The target is an LprI family lysozyme inhibitor from an unclassified Anaerobiospirillum, possibly one domain of it.

Target sequence: MKKIICAAVCGAALFSASASSAELSAAYQKCLDESGGVTAAMLDCVVTESEIQDKELNRIYGLLMKSPDVEQATKDKIKAHQRAWIKYRNSAYEVFQTIEGTMYRFSGAENDLQILVRQVTFLESIAYSTGVLQ

Starting minibinder: MKREIKEYRAKMLINIFEKVLKDLFEERKKAIEEGASKERIESLSSQIKLIERRHRKYKRILRAL

Predicted complex (target, then binder):
């Protein structure tokens, strides 16, 4: 009974999630579900999804840098932010490099994927604000 | 910028894969020494092959940068 109520709450979360953020692909969740908790298979799911999200990041960044609807001063700030984000991402992974154990190897890769997804979301919000995306 | 992101990703993943492979090789060695089932040893070998394939891909990507 209580687990069905959680499903109804998930329905409400769908309306809020779809409005403002990049999402992990449906294939990612299916990949994890099929992994059977096997670390190598879960890591492969993360790697596959990271490839998708990296392409999306580069696509949106390219649209922003090439758009005549984005002022040059704004492009310069986005570029500076993206460089700072790369440094942030590097330093975040350095923390996980100091943690031992196979479980932390997956956690490090998954955390890096989450950082990447959040950055895709950030660039999407800029793209919507500037009219680059509809 | 795209090159920097690609280089970071390759280096990060190569580091992870090498650590995972080390763990898997040790786990398979122990499993063999302890007389684990054929299914267990084959599962470990399949995991090693999966990670080795990914490792080779990202090593090639890094060398091409």
């Amino acid at each position: 009974m209580k687990k069905i109520i959680c499903a109804a709450v998930c329905g409400a979360a769908l309306f809020s999630a779809s409005a403002s953020s990049a999402e992990l692909s449906a294939a990612y969740q299916k990949c994890l579900d099929e992994s059977g908790g096997v670390t190598a298979a879960m890591l492969d799911c993360v790697v596959t999804e990271s490839e998708i999200q990296d392409k999306e990041l580069n696509r949106i960044y390219g649209l922003l840098m090439k758009s005549p609807d984005v002022e040059q001063a704004t492009k310069d700030k986005i570029k500076a932010h993206q460089r700072a984000w790369i440094k942030y991402r590097n330093s975040a992974y350095e923390v996980f490099q100091t943690i031992e154990g196979t479980m932390y190897r997956f956690s490090g890769a998954e955390n890096d994927l989450q950082i990447l997804v959040r950055q895709v979301t950030f660039l999407e919000s800029i793209a919507y604000s500037t009219g680059v995306l509809q | 910028m795209k090159r920097e992101i690609k280089e970071y990703r390759a280096k990060m993943l190569i580091n992870i894969f090498e650590k995972v492979l080390k763990d898997l090789f040790e786990e398979r060695k122990k499993a063999i020494e302890e007389g684990a089932s054929k299914e267990r040893i084959e599962s470990l070998s399949s995991q090693i092959k999966l990670i080795e394939r990914r490792h080779r891909k990202y090593k090639r990507i890094l060398r091409a940068l």

Every structure and binding effect described here is a computed prediction, not a measurement.

Can the I5->T + Y8->F mutant out-bind the starting design?

Prediction: Yes, it can. In the binder's first helix, T5 keeps isoleucine's contact with target I86 and adds hydrogen bonds to D54 and N58. F8 still lies against target R89, N90, Y93 and D112, but loses tyrosine's hydrogen bond to D112. Either mutation could be responsible, and both enter the reference, the best design so far.

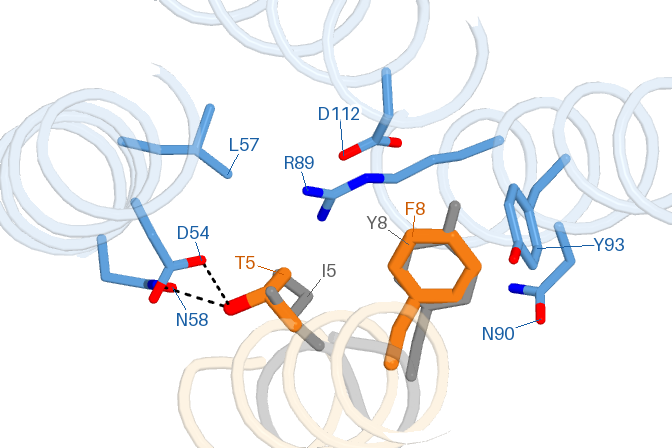
I5->T + Y8->F near target D54, N58, Y93 and D112, with old side chains gray, new ones orange and target residues blue. Here and below, any dashes link polar atoms that lie close in one sampled model; some don't hold up in repeat predictions, and the text doesn't count them.

Does R9->V + F17->D disrupt association with the target?

Prediction: Yes, association is disrupted. Valine gives up arginine's contacts with target S50 and E51 and its salt bridge to D54. Aspartate, also in the first helix, abandons the greasy target pair L43 and V47, a poor setting for a charge. The two effects cannot be separated here.

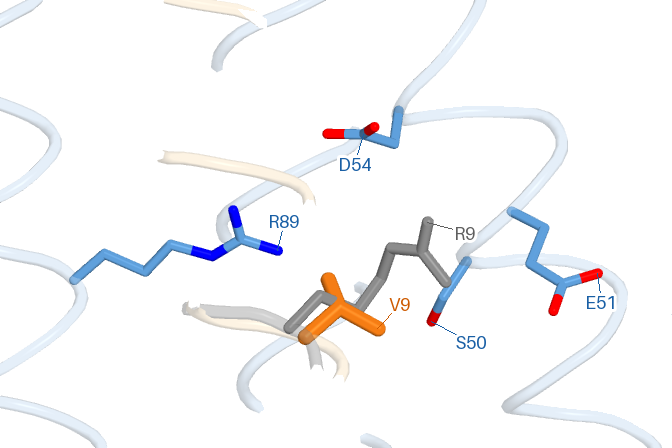
R9->V with target S50, E51, D54 and R89.

Should D23->S + I51->V go into affinity maturation?

Prediction: No, it seems to undermine binding severely. Serine loses aspartate's hydrogen bond to target T102 and salt bridge to R105. In the second helix, the shorter valine only grazes target A40. This mutant cannot apportion the blame.

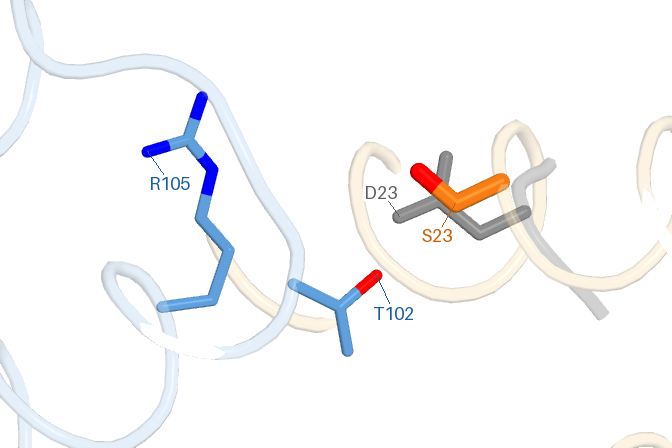
D23->S with target T102 and R105.

Does K2->S strengthen or weaken binding?

Prediction: Neither, binding stays about the same. Near the start of the first helix, both residues touch target N58 and hydrogen-bond to it through their backbone, which needs no particular side chain.

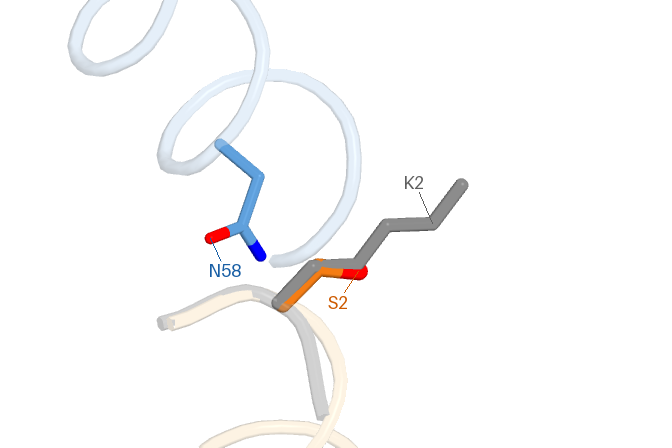
K2->S with target N58.

Good or bad for binding: D23->E?

Prediction: Neither good nor bad. The longer glutamate preserves the negative charge, the hydrogen bond to target T102 and the salt bridge to R105.

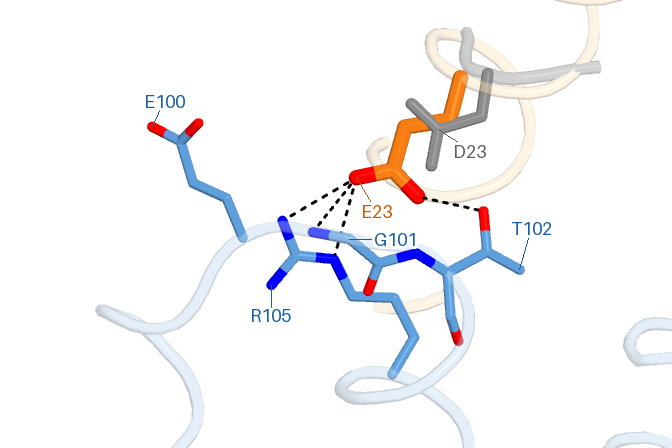
D23->E with target T102 and R105.

Consider D23->P. Does it raise, lower or preserve binding?

Prediction: It preserves binding. Proline forfeits both polar links to target T102 and R105, while binder M12 and I16 pick up target A109 and F106. Those links appear dispensable, which casts suspicion on I51->V in the earlier pair without proving it responsible.

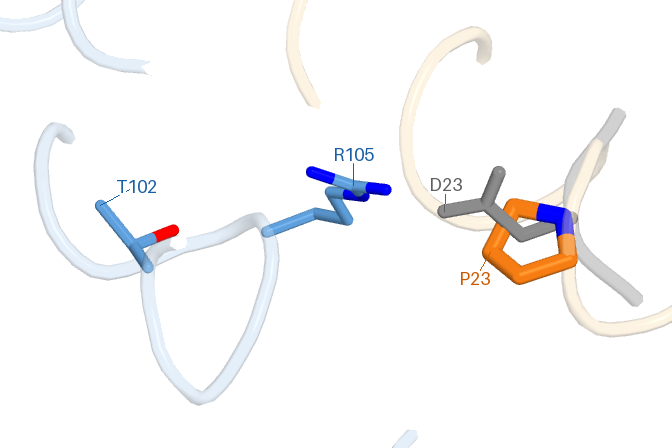
D23->P with target T102 and R105.

Can the L13->F mutant out-bind the reference?

Prediction: Yes, it can. From the middle of the first helix, leucine touches only target V47, whereas phenylalanine covers V46, V47 and S50. The broad ring probably buries more of this largely nonpolar patch. Binder K19 also regains a hydrogen bond to the target's Q97 backbone. F13 joins the reference.

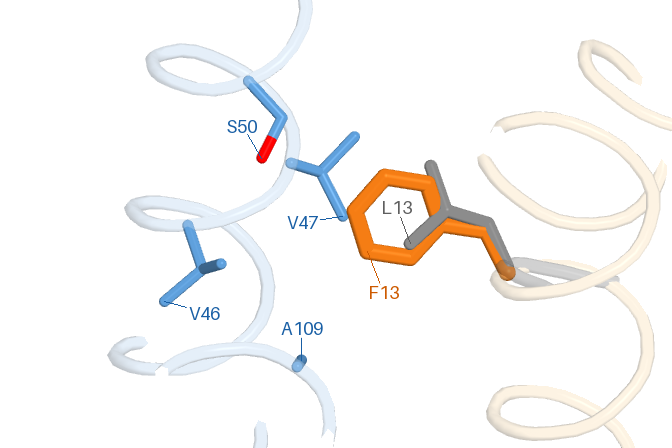
L13->F with target V46, V47 and S50.

With F13 in place, does D23->E disrupt association?

Prediction: No, association is unaffected. Glutamate again reproduces aspartate's links to target T102 and R105. Binder K19 lets go of target Q97, at no evident cost.

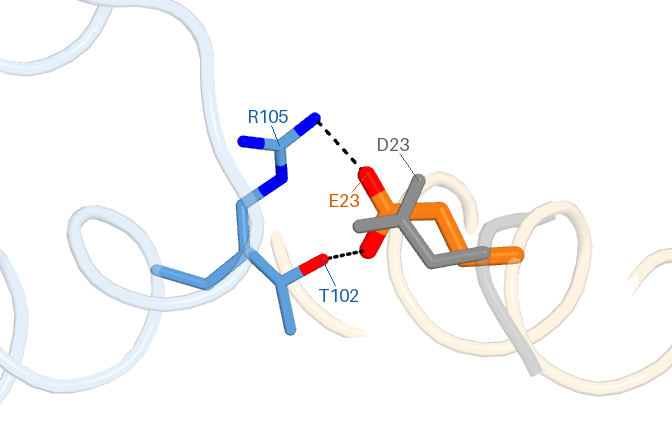
D23->E with target T102 and R105.

Should R54->Y go into affinity maturation?

Prediction: It is optional, as binding seems unaffected. In the second helix, tyrosine exchanges arginine's salt bridge with target D44 for a hydrogen bond and rests against V47. A positive charge seems unnecessary here, and the reference keeps R54.

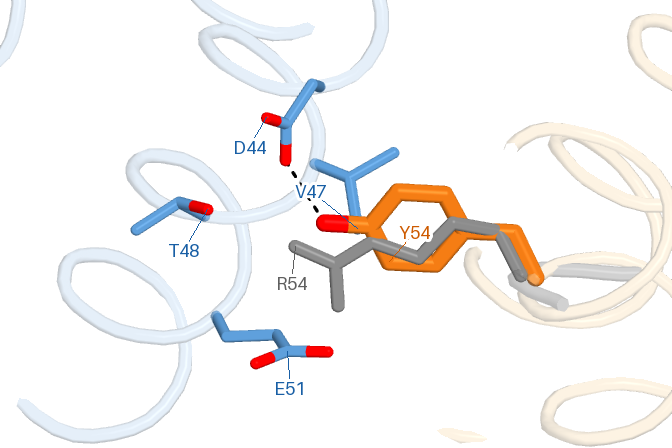
R54->Y with target D44 and V47.

Does F17->L strengthen or weaken binding?

Prediction: It weakens binding. Phenylalanine spans target L43 and V47, while leucine merely brushes L43. Being hydrophobic is apparently not enough without the ring's reach.

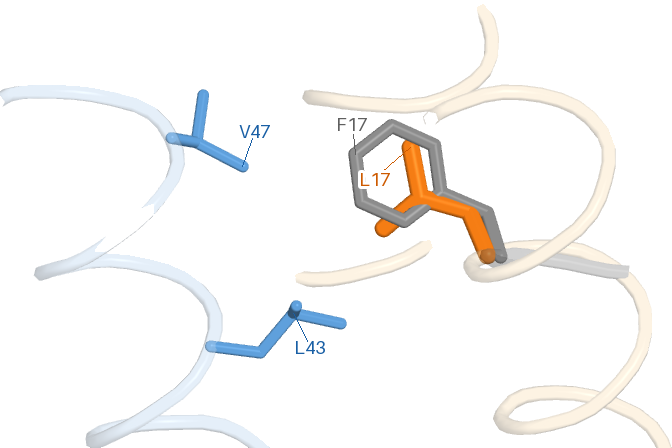
F17->L with target L43 and V47.

Good or bad for binding: R9->M?

Prediction: Neither. Methionine loses the salt bridge to target D54 but still stretches along S50, E51 and D54. Length may matter more than charge, since the short valine tried earlier loses these contacts.

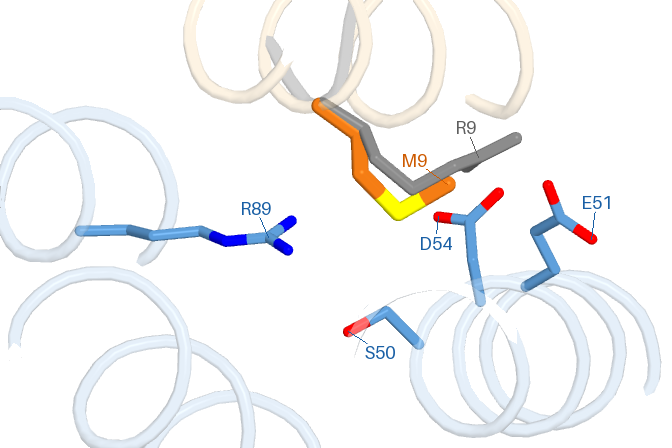
R9->M with target S50, E51 and D54.

Consider K2->R. Does it raise, lower or preserve binding?

Prediction: It preserves binding. The contact and backbone hydrogen bond with target N58 persist, just as they do with serine.

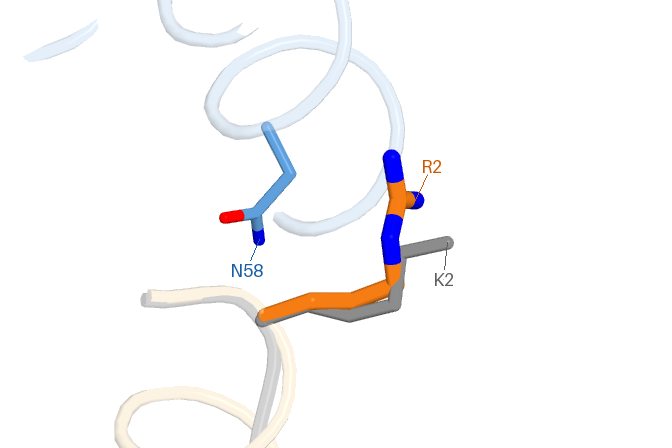
K2->R with target N58.

Can the K19->G mutant out-bind the reference?

Prediction: No, it ties. Glycine removes this first-helix side chain, along with its hydrogen bond to the target's Q97 backbone and most of its contact with R105. As at binder position 23, polar contacts in this region seem to contribute little.

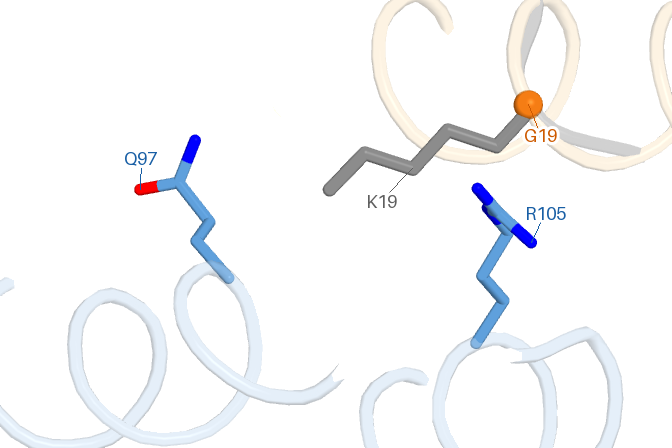
K19->G with target Q97 and R105.

Does T5->H disrupt association?

Prediction: Yes, and severely. Histidine presses against target L57, W85 and I86 but loses threonine's hydrogen bonds to D54 and N58. Binder K2 also loses its backbone bond to N58, and M1 leaves target I86. The bulky ring probably dislodges this end of the helix.

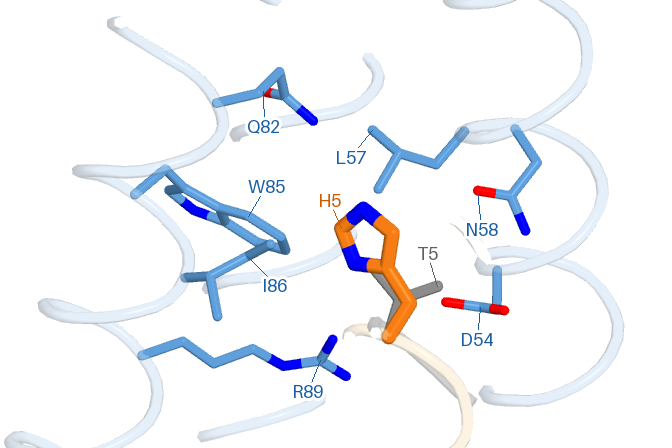
T5->H with target D54, L57, N58, W85 and I86.

Should R54->A go into affinity maturation?

Prediction: It is optional, with binding apparently unchanged. Alanine makes no lasting target contact, so arginine's salt bridge to target D44 looks expendable even with nothing to replace it.

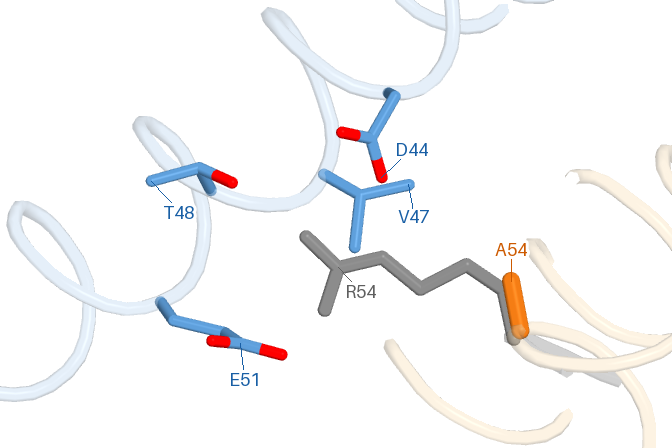
R54->A with target D44.

Does F13->I strengthen or weaken binding?

Prediction: It weakens binding greatly. Isoleucine retains target V47 but loses V46 and S50. Binder F17 also slips off target L43, and Y58 loses its hydrogen bond to target E51. The ring at position 13 may help seat its neighbors as well as cover its own patch.

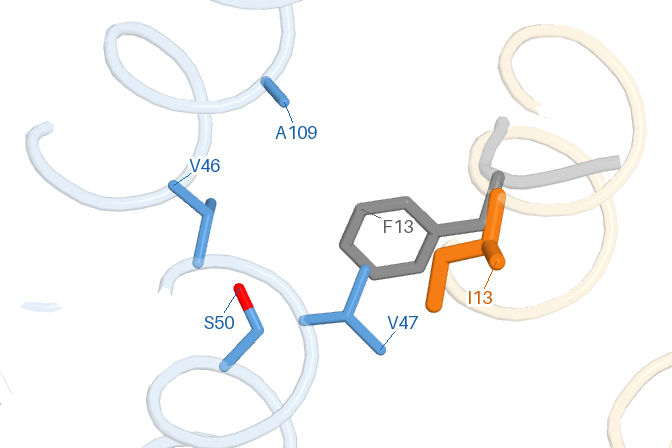
F13->I with target V46, V47 and S50.

Good or bad for binding: K57->Q?

Prediction: Good. In the second helix, a salt bridge to target E51 becomes a neutral hydrogen bond. That exchange does not itself explain the gain, though shedding a charge among the binder's many lysines and arginines might help. Q57 joins the reference.

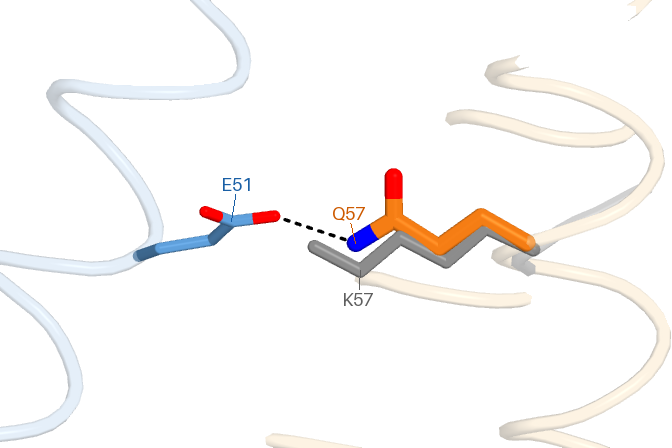
K57->Q with target E51.

Consider F8->Y. Does it raise, lower or preserve binding?

Prediction: It preserves binding. Tyrosine hydrogen-bonds to target D112 and the R89 backbone but loses contact with Y93. Either ring serves, which hints that T5 supplies the first mutant's gain. The reference keeps F8.

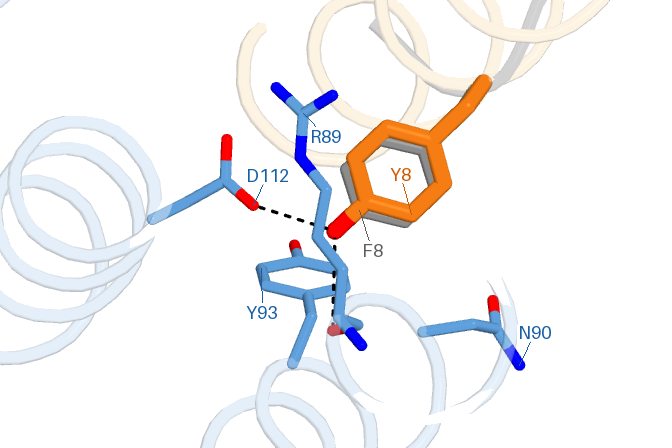
F8->Y with target R89, N90, Y93 and D112.

Can the F8->Y + F13->M mutant out-bind the reference?

Prediction: No, it falls far short. The binder shifts, with M13 only skimming target V47 and Y93, and Y8 moving to N90 and E94. Binder R9 ends up near the like-charged target R89, and M1 loses its hold on target Y61, Q82 and I86. Since F8->Y alone is neutral, losing the F13 ring is the likely cause.

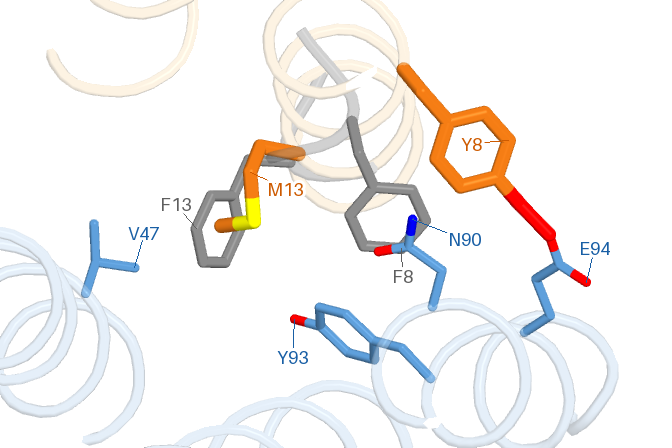
F8->Y + F13->M with target V47, N90, Y93 and E94, the old binder laid onto the new pose.

The best design overall carries I5->T + Y8->F + L13->F + K57->Q and is predicted to bind far better than the start, with a confidently modelled interface.

Final minibinder: MKRETKEFRAKMFINIFEKVLKDLFEERKKAIEEGASKERIESLSSQIKLIERRHRQYKRILRAL

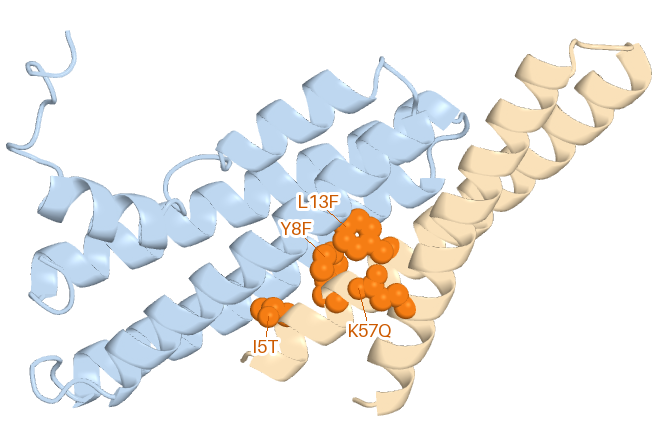
The final complex, with the target pale blue, the binder pale orange and side chains that differ from the start as orange spheres.

The predictions favor a binder whose first helix lays phenylalanines at positions 13 and 17 across target L43, V46, V47 and S50. They favor a small hydrogen-bonding threonine at position 5, facing target D54 and N58, and accept either phenylalanine or tyrosine at position 8, beside target R89, N90 and D112. Position 9 accepts a long side chain, charged or not. On the second helix, glutamine is preferred to lysine at position 57, opposite target E51, and isoleucine is the cautious choice at position 51, against target A40.

Binder positions 2, 19, 23 and 54 tolerate every single mutation tried, so their side-chain hydrogen bonds and salt bridges deserve low priority. The changes to avoid, by these predictions, are histidine's bulk at position 5 and the replacement of either ring at 13 or 17, even with another hydrophobic side chain.